Q: The target is the histidine triad nucleotide-binding protein from Candidatus Terrybacteria.
Target sequence: MACLFCRIARKETDTEIIAEVSEAVAFRDIQPKAPIHILIVPRRHLSSLADTTARDRELLGTLLDFSREVAASLGLQDRGYKVAINVGRGGGQVIEHLHLHLLGGWQQGPGTLDV
Starting antibody Fv, VH (H:) and VL (L:): VH: DVQLQESGPSLVKPSQTLSLTCSVTGDSVSSDIWSWIRKFPGNRLEYMGYVALRRLKYYNPSLKSRISITRDTSKNQYYLDLNSVTTEDTATYYCANQPLDYWGQGTLVTVSA VL: DIVLTQSPATLSVTPGNSVSLSCRASQSIYDFLHWYQQKSHESPRLLIKYASERESGIPSRFSGSGSGTDFTLSINSVETEDFGMYFCQQSYSIPFTFGGGTKLEIK

Here is the predicted structure of the unmutated complex.
Amino acid sequence: MACLFCRIARKETDTEIIAEVSEAVAFRDIQPKAPIHILIVPRRHLSSLADTTARDRELLGTLLDFSREVAASLGLQDRGYKVAINVGRGGGQVIEHLHLHLLGGWQQGPGTLDV
Amino acid sequence: DVQLQESGPSLVKPSQTLSLTCSVTGDSVSSDIWSWIRKFPGNRLEYMGYVALRRLKYYNPSLKSRISITRDTSKNQYYLDLNSVTTEDTATYYCANQPLDYWGQGTLVTVSA
Amino acid sequence: DIVLTQSPATLSVTPGNSVSLSCRASQSIYDFLHWYQQKSHESPRLLIKYASERESGIPSRFSGSGSGTDFTLSINSVETEDFGMYFCQQSYSIPFTFGGGTKLEIK
Repeated sequence: MACLFCRIARKETDTEIIAEVSEAVAFRDIQPKAPIHILIVPRRHLSSLADTTARDRELLGTLLDFSREVAASLGLQDRGYKVAINVGRGGGQVIEHLHLHLLGGWQQGPGTLDV
Repeated sequence: DVQLQESGPSLVKPSQTLSLTCSVTGDSVSSDIWSWIRKFPGNRLEYMGYVALRRLKYYNPSLKSRISITRDTSKNQYYLDLNSVTTEDTATYYCANQPLDYWGQGTLVTVSA
Repeated sequence: DIVLTQSPATLSVTPGNSVSLSCRASQSIYDFLHWYQQKSHESPRLLIKYASERESGIPSRFSGSGSGTDFTLSINSVETEDFGMYFCQQSYSIPFTFGGGTKLEIK
């Protein structure tokens, strides 16, 4: 019942949504690993990237495109940024709702990054 | 050579909608993020919001229920609509790209009965 | 909202002398601080982005420094065309906010 990211996407929490499109929301990570650390989350519940199918192709494209727009809105277009997806326990995924990490704002790049 | 030019009325009555147009040359309105900023008497600047590359928009919460920013790619223009204005909305209005390195010349809008 | 406090409000200087303008943020904004000049009857002009990166076409007498909460715009050997208003602006958090400005005027 109570997937945290589903609740955030439905605006049932106090989390500030900094950007949204019909398919997804963007909000700041509570424990940021970069000067800018945004989570890009589809409104529809998918447990991980591994659980997607060919029917999800348009959604996945939309998530990446939305990430690009959010990065541009935060001034990261020229400085650069990283988009990362943790898949499963072995990839460091903690919340079982598909999400992308948008990271940036470093002066000299990310160095070693553990999201 | 990106250039931006504001146009619209210089006088608006209270309770009406302030409507401004920004004409963009040297770039496509669909290829960047486009903002509105205003400067009040006394030199206070306020970021009003933007319209982004596809459907992403942002409106300052102080204006959220009153503001709308839209674009028309066929005319290479984007627009500001500010509803229910009061004399406190008297300001010079600027259009600009993000990250705010190209600005229009600004247009003074006075809200007066 | 992140508050940017600029000081001094007015700075009087004889051309040829150097000055420093201060901007302090109410919380850390890393280096997401930008400086603008606005002369009478003109639009704001970007001088420095990301605290220290001079915009193309800006004279080398302008420089910026700082990170976190404390930022400085320095003008070496002020010229007569430099008089006007100077604003800082943060792009770390939406809504973007501006400082109240420093007026640079001839002494």
Residues are numbered sequentially along each chain. Every structure and every binding outcome discussed here is computed, not measured. The first mutation is L:Y30P, in CDR-L1. What does it do?

A: It is expected to reduce affinity, so the starting design stays the best design so far. L:Tyr30 rests its ring against the target's Pro35. With proline there, the model offers no reliable placement of the complex, so the new contacts can't be read. A likely reason is the loss of the aromatic ring, a natural partner for a proline.

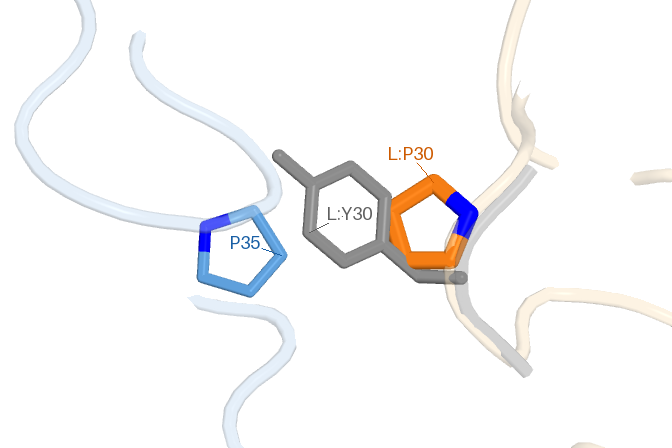
L:Y30P beside the target's Pro35, with the old side chain in gray, the new one in orange and the target in blue. The close-ups each come from a single predicted structure, whose polar contacts are dashed; a bond that most other predictions lack is treated as absent in the text.

Q: Next, a double mutant: H:L56M in CDR-H2 with L:Y92E in CDR-L3. How does the pair fare?

A: It is expected to reduce affinity by a large margin, and it is dropped. H:Leu56 sits against the target's Ala19 and Glu69. L:Tyr92 touches Ile36, hydrogen-bonds to the backbone of Pro35, and reaches Arg28 through its own backbone. No trustworthy pose comes back for the mutant. Glutamate gives up an aromatic ring beside Ile36, which may hurt, but the two mutations were made together and their shares can't be separated.

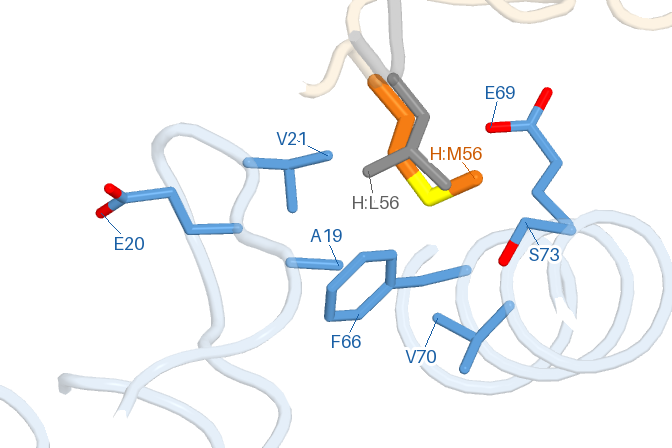
H:L56M with the target's Ala19, Glu20, Val21, Phe66, Glu69, Val70 and Ser73.

Q: What about H:R54L, also in CDR-H2?

A: Affinity is predicted to stay about the same, so the best design so far is unchanged. H:Arg54 forms a salt bridge with the target's Asp65, but its positive charge also lies close to Arg68. Leucine loses the salt bridge yet still lies against Asp65 and Glu69, and the hydrogen bond from the binder's backbone to Glu69 remains. Losing an attraction and a repulsion together may roughly cancel out.

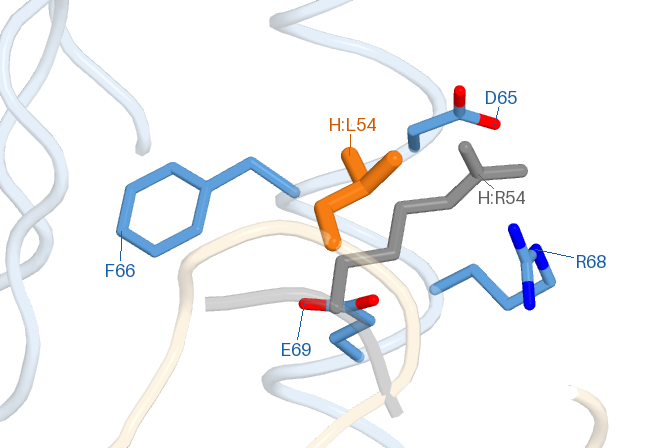
H:R54L with the target's Asp65, Phe66, Arg68 and Glu69.

Q: Back at the light chain's position 30, the mutation is now L:Y30V. Does valine suit the spot?

A: It is expected to reduce affinity greatly, and the mutant is set aside. The tyrosine's contact with the target's Pro35 is again the one at stake, and again the model settles on no dependable pose. Valine is greasy but small and not aromatic, so it probably can't replace the broad ring.

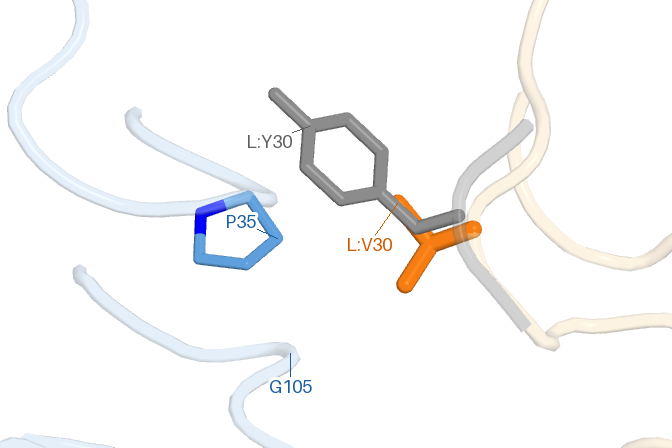
L:Y30V with the target's Pro35 and Gly105.

Q: And H:R54Y, a different replacement for the same CDR-H2 arginine?

A: No real change in affinity is predicted, and the best design so far stands. Tyrosine keeps only the backbone hydrogen bond to the target's Glu69; the salt bridge to Asp65 is gone, as is the like charge near Arg68. Elsewhere, L:Glu53 gains a salt bridge with the target's Arg79. As with leucine, the side chain here seems to matter less than its charge would suggest.

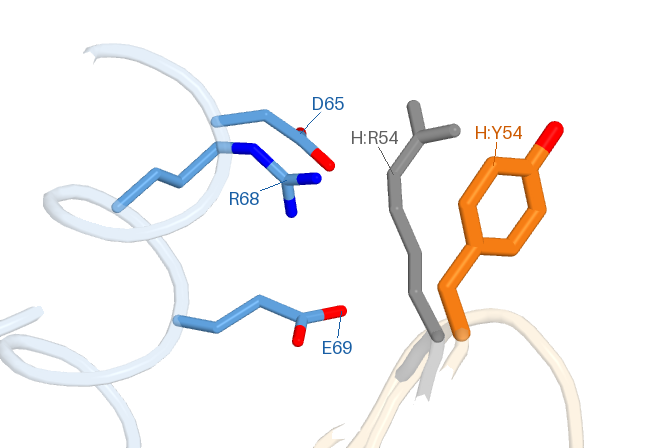
H:R54Y with the target's Asp65, Arg68 and Glu69.

Q: H:I33V trims one carbon from a CDR-H1 side chain. What follows?

A: This mutant is expected to enhance affinity by a large margin, and it becomes the best design so far. H:Ile33 lies against the target's Ala72 and Ser73; H:Val33 keeps the Ala72 contact. Around it, H:Leu53 now also reaches Arg68 and Ala72, and H:Arg55 touches Val21. Perhaps the smaller side chain lets the neighbouring loop settle closer, while staying hydrophobic enough for Ala72.

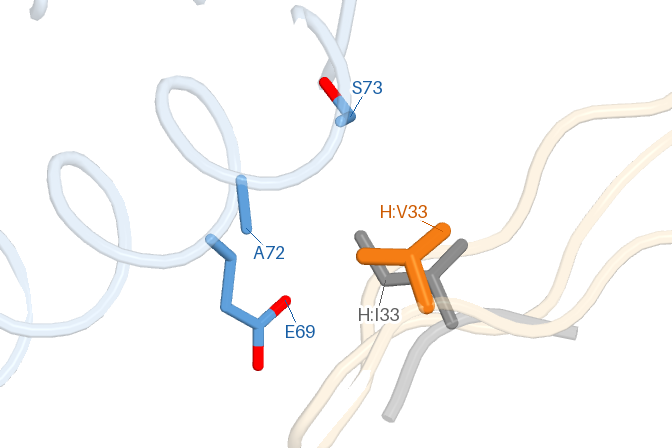
H:I33V with the target's Glu69, Ala72 and Ser73.

Q: On top of H:Val33, the next mutant pairs H:Y50L in CDR-H2 with L:Y30W in CDR-L1. Where does that land?

A: Affinity is expected to hold about level, so neither mutation is carried forward. H:Tyr50 touches the target's Ser73 and hydrogen-bonds to it; leucine keeps the touch but has no polar group for the bond. L:Trp30 still covers Pro35, as the tyrosine did. L:Ile94 loses its contact with Ile18. The pair balances out overall, but the model can't say what each mutation contributes.

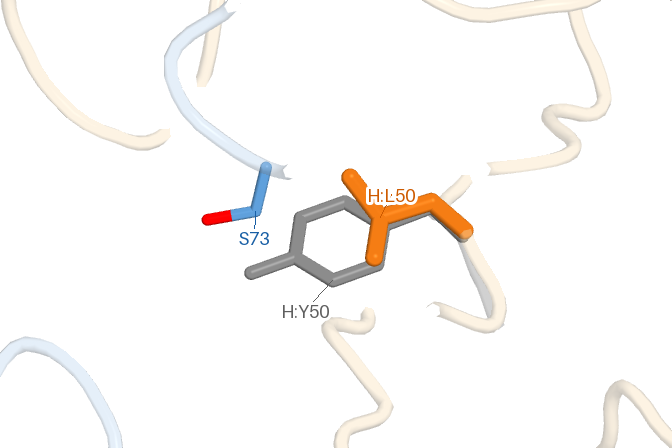
H:Y50L with the target's Ser73.

Q: H:L56G removes the side chain at that CDR-H2 position altogether. What is the result?

A: A large drop in affinity is predicted, and the mutant is rejected. In the best design so far, H:Leu56 nestles against the target's Ala19, Glu69 and Val70, with a backbone hydrogen bond to Glu69. The glycine version yields no pose worth trusting. Glycine has no side chain to fill this partly greasy patch, which probably accounts for much of the loss.

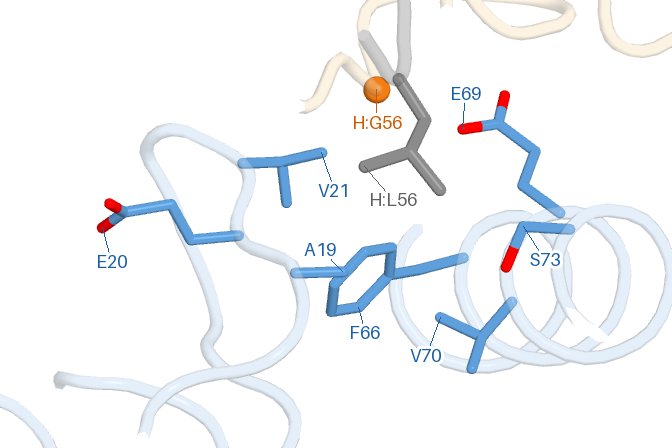
H:L56G with the target's Ala19, Glu20, Val21, Phe66, Glu69, Val70 and Ser73.

Q: What about H:R55H, right next door?

A: It is expected to reduce affinity, and the arginine stays. H:Arg55 is busy: it forms a salt bridge with the target's Glu23, hydrogen-bonds to Ser22, lies against Val21, and uses its backbone to bond Glu69. Histidine keeps only a faint touch on Glu69. A new salt bridge from L:Glu53 to Arg79 doesn't make up for it. Histidine is shorter and usually carries less positive charge, a plausible reason for the loss.

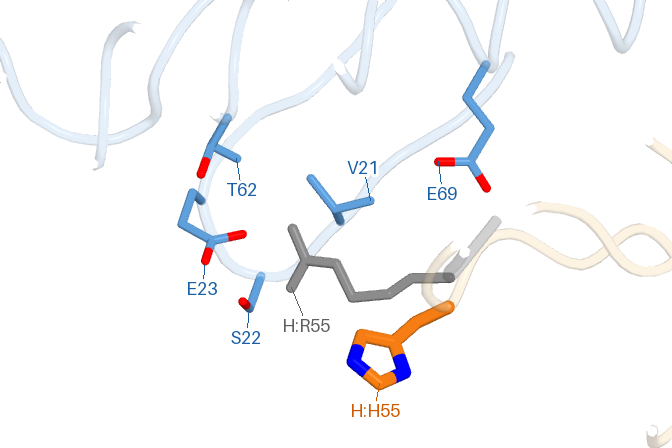
H:R55H with the target's Val21, Ser22, Glu23, Thr62 and Glu69.

Q: L:Y92N now changes the CDR-L3 tyrosine on its own. How does it do?

A: It is expected to reduce affinity by a large margin, so L:Tyr92 remains. The tyrosine lies against the target's Arg28 and Ile36 and hydrogen-bonds to the backbone of Pro35. Asparagine retains only the binder's backbone bond to Arg28. L:Phe32 picks up Pro35 and L:Glu53 pairs with Arg79, but several other contacts vanish. Asparagine is polar, yet it lacks the ring that covers Ile36, which likely matters.

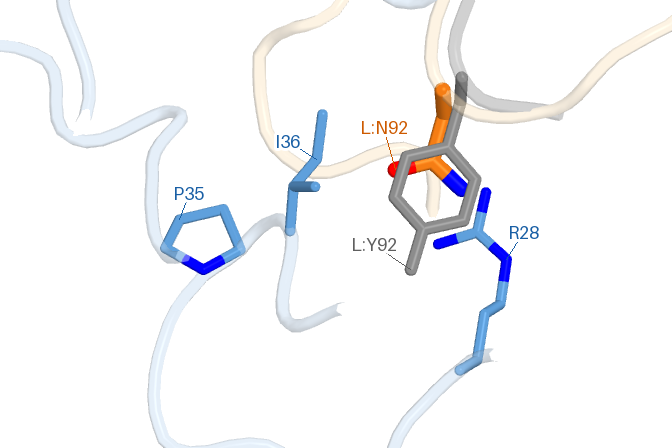
L:Y92N with the target's Arg28, Pro35 and Ile36.

Q: Then H:L53M, in CDR-H2?

A: This one is expected to enhance affinity, and it joins H:Val33 in the best design so far. H:Met53 keeps all the leucine's contacts, with the target's Arg68, Glu69 and Ala72, and its backbone now hydrogen-bonds to Glu69. Methionine is similarly hydrophobic but more flexible, which may help it fit this mixed surface.

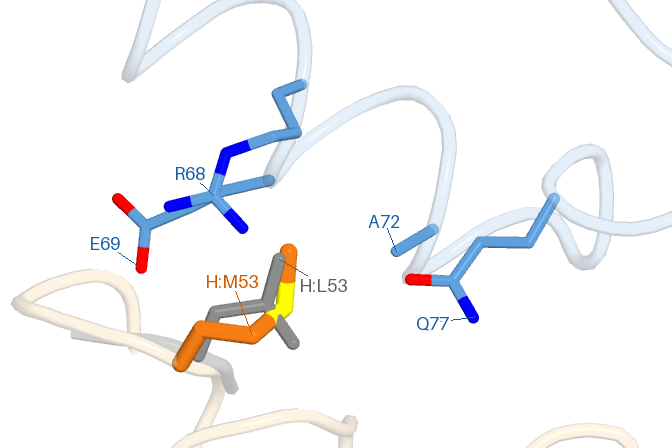
H:L53M with the target's Arg68, Glu69, Ala72 and Gln77.

Q: L:F96L swaps an aromatic for an aliphatic side chain in CDR-L3. Does it matter?

A: Affinity is predicted to be about the same, so the best design so far keeps L:Phe96. The phenylalanine touches the target's Leu74; the leucine makes no lasting contact. Contacts from H:Val33 and H:Tyr50 to Ser73, and from L:Ile94 to Ile18, also disappear. The contacts alone don't explain why so little changes.

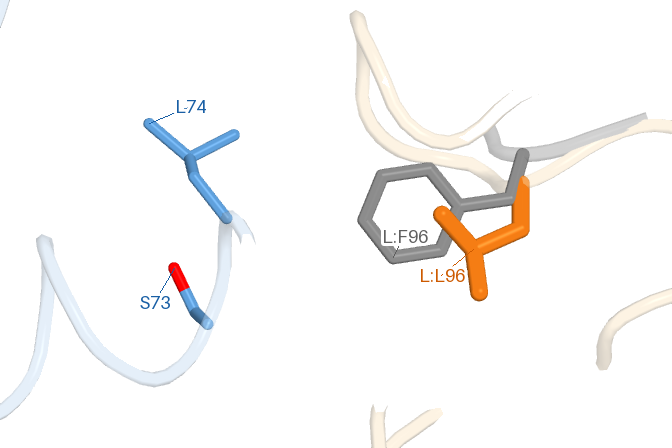
L:F96L with the target's Ser73 and Leu74.

Q: L:F32Y adds a hydroxyl to a CDR-L1 side chain. What is the effect?

A: It is expected to reduce affinity, and the phenylalanine is kept. Both side chains rest against the target's Ile36, Leu76 and Gly105, so the direct contacts survive. L:Tyr50 gains Asp78 and L:Glu53 gains Arg79, while L:Ile94 and L:Phe96 lose Ile18 and Leu74. A polar hydroxyl may simply be unwelcome in such a hydrophobic setting.

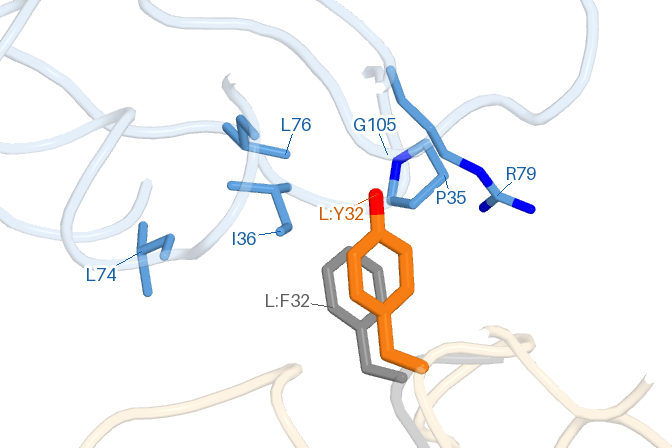
L:F32Y with the target's Pro35, Ile36, Leu74, Leu76, Arg79 and Gly105.

Q: And H:D32A, in CDR-H1?

A: No meaningful change in affinity is predicted, and the mutation is not kept. H:Asp32 only grazes the target's Gln77, and alanine doesn't hold even that. With so little contact to lose, a neutral result is unsurprising.

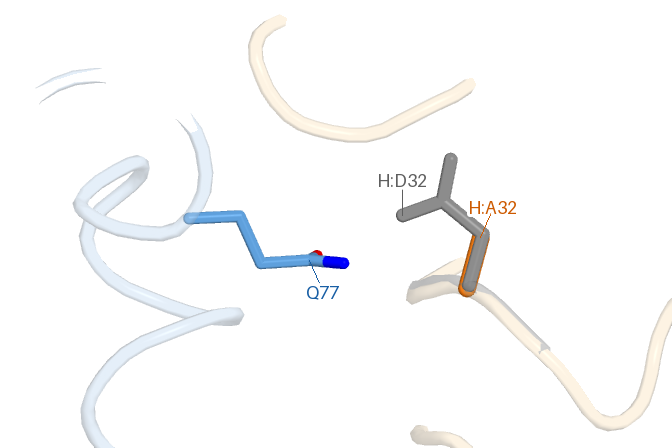
H:D32A with the target's Gln77.

Q: Now a pair touching both of those positions: H:D32S with L:F32L. What happens?

A: The pair is expected to enhance affinity, and both mutations enter the best design so far. H:Ser32 has no steady contact. L:Leu32 keeps the target's Ile36 but gives up Leu76 and Gly105. In exchange, H:Pro99 meets Gly75, L:Lys49 forms a salt bridge with Asp78, and L:Tyr50 hydrogen-bonds to Asp78. Three other hydrogen bonds are lost. Those new links to Asp78 may help, but neither mutation can claim the gain alone.

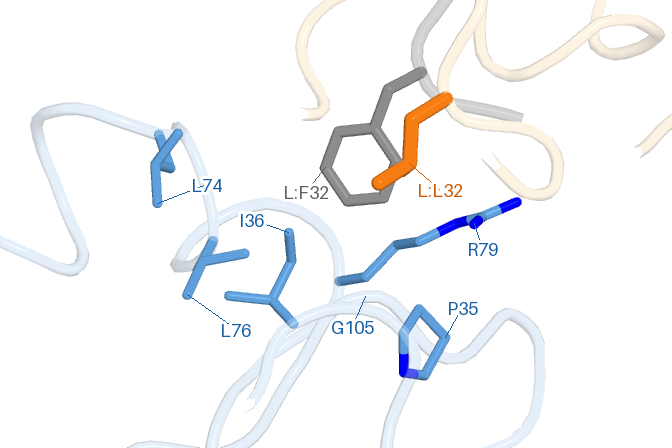
L:F32L with the target's Pro35, Ile36, Leu74, Leu76, Arg79 and Gly105.

Q: L:Y30R puts a positive charge at the CDR-L1 position facing Pro35. How does that turn out?

A: It is expected to reduce affinity by a large margin, and the tyrosine stays. Arginine still touches the target's Pro35, but L:Tyr50 loses its hydrogen bond to Asp78, and L:Tyr92 loses one to Arg28 along with its contact on Ile36. A flexible, charged chain is probably a poorer match for proline than a flat ring.

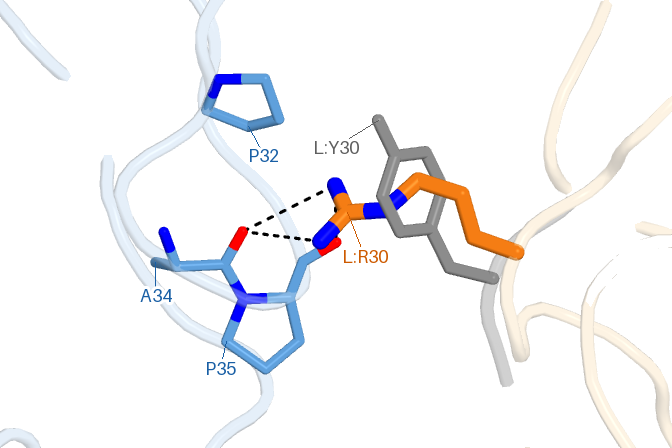
L:Y30R with the target's Pro32, Ala34 and Pro35, the old binder laid onto the new pose.

Q: And L:S91T, in CDR-L3?

A: It is expected to reduce affinity, so serine remains. Both residues only brush the target's Leu74. Around them, hydrogen bonds to Ser73 and the backbone of Gly75 appear, while H:Pro99 loses Gly75, L:Tyr50 loses its bond to Asp78 and L:Tyr92 loses one to Arg28. This mix of gains and losses doesn't clearly explain the result.

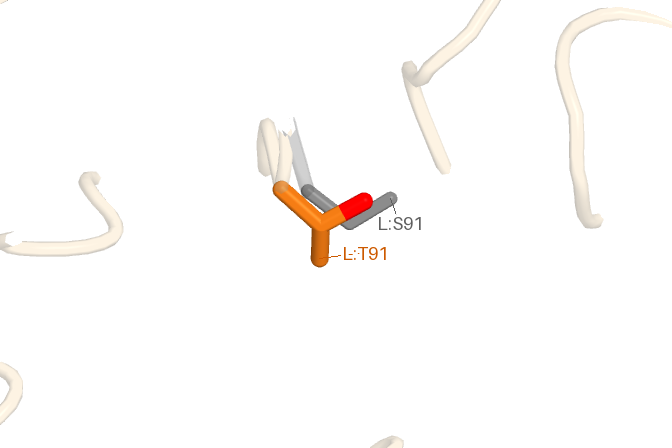
L:S91T, with no target residue close enough to be drawn.

Q: Which design is the overall best, then?

A: It is the one carrying H:I33V, H:L53M, H:D32S and L:F32L, and it is expected to enhance affinity by a large margin over the starting antibody.
Final design, VH and VL: VH: DVQLQESGPSLVKPSQTLSLTCSVTGDSVSSSVWSWIRKFPGNRLEYMGYVAMRRLKYYNPSLKSRISITRDTSKNQYYLDLNSVTTEDTATYYCANQPLDYWGQGTLVTVSA VL: DIVLTQSPATLSVTPGNSVSLSCRASQSIYDLLHWYQQKSHESPRLLIKYASERESGIPSRFSGSGSGTDFTLSINSVETEDFGMYFCQQSYSIPFTFGGGTKLEIK

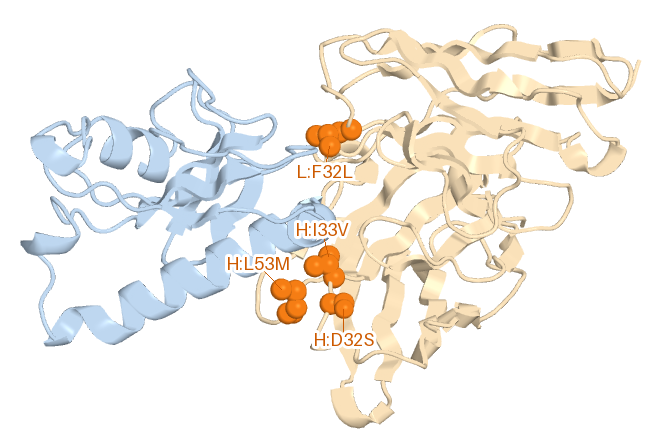
The whole final complex, target in pale blue and binder in pale orange, with the side chains that differ from the start as orange spheres.

Q: What does this target want from a binder?

A: The predictions favor a snug, hydrophobic heavy-chain surface with a well-placed charge beside it. Position H:33 prefers valine to isoleucine near Ala72, and H:53 prefers methionine to leucine across Arg68, Glu69 and Ala72. H:56 should keep its leucine: glycine fares far worse, and methionine was tried only alongside another mutation. H:55 wants arginine for Glu23 and Ser22, whereas H:54 tolerates leucine or tyrosine.

On the light chain, L:30 calls for an aromatic ring against Pro35. Proline, valine and arginine all do worse, while tryptophan holds level, though only in a pair. L:92 should stay tyrosine, serving Arg28, Pro35 and Ile36; asparagine is a poor substitute. L:32 should stay hydrophobic near Ile36: tyrosine hurts, and leucine appears in a favorable pair whose credit is shared with H:Ser32. L:91 is best left as serine, while L:96 accepts leucine without a clear change.

What to avoid, then, is losing the ring at L:30 or L:92, emptying H:56, or weakening the charge at H:55.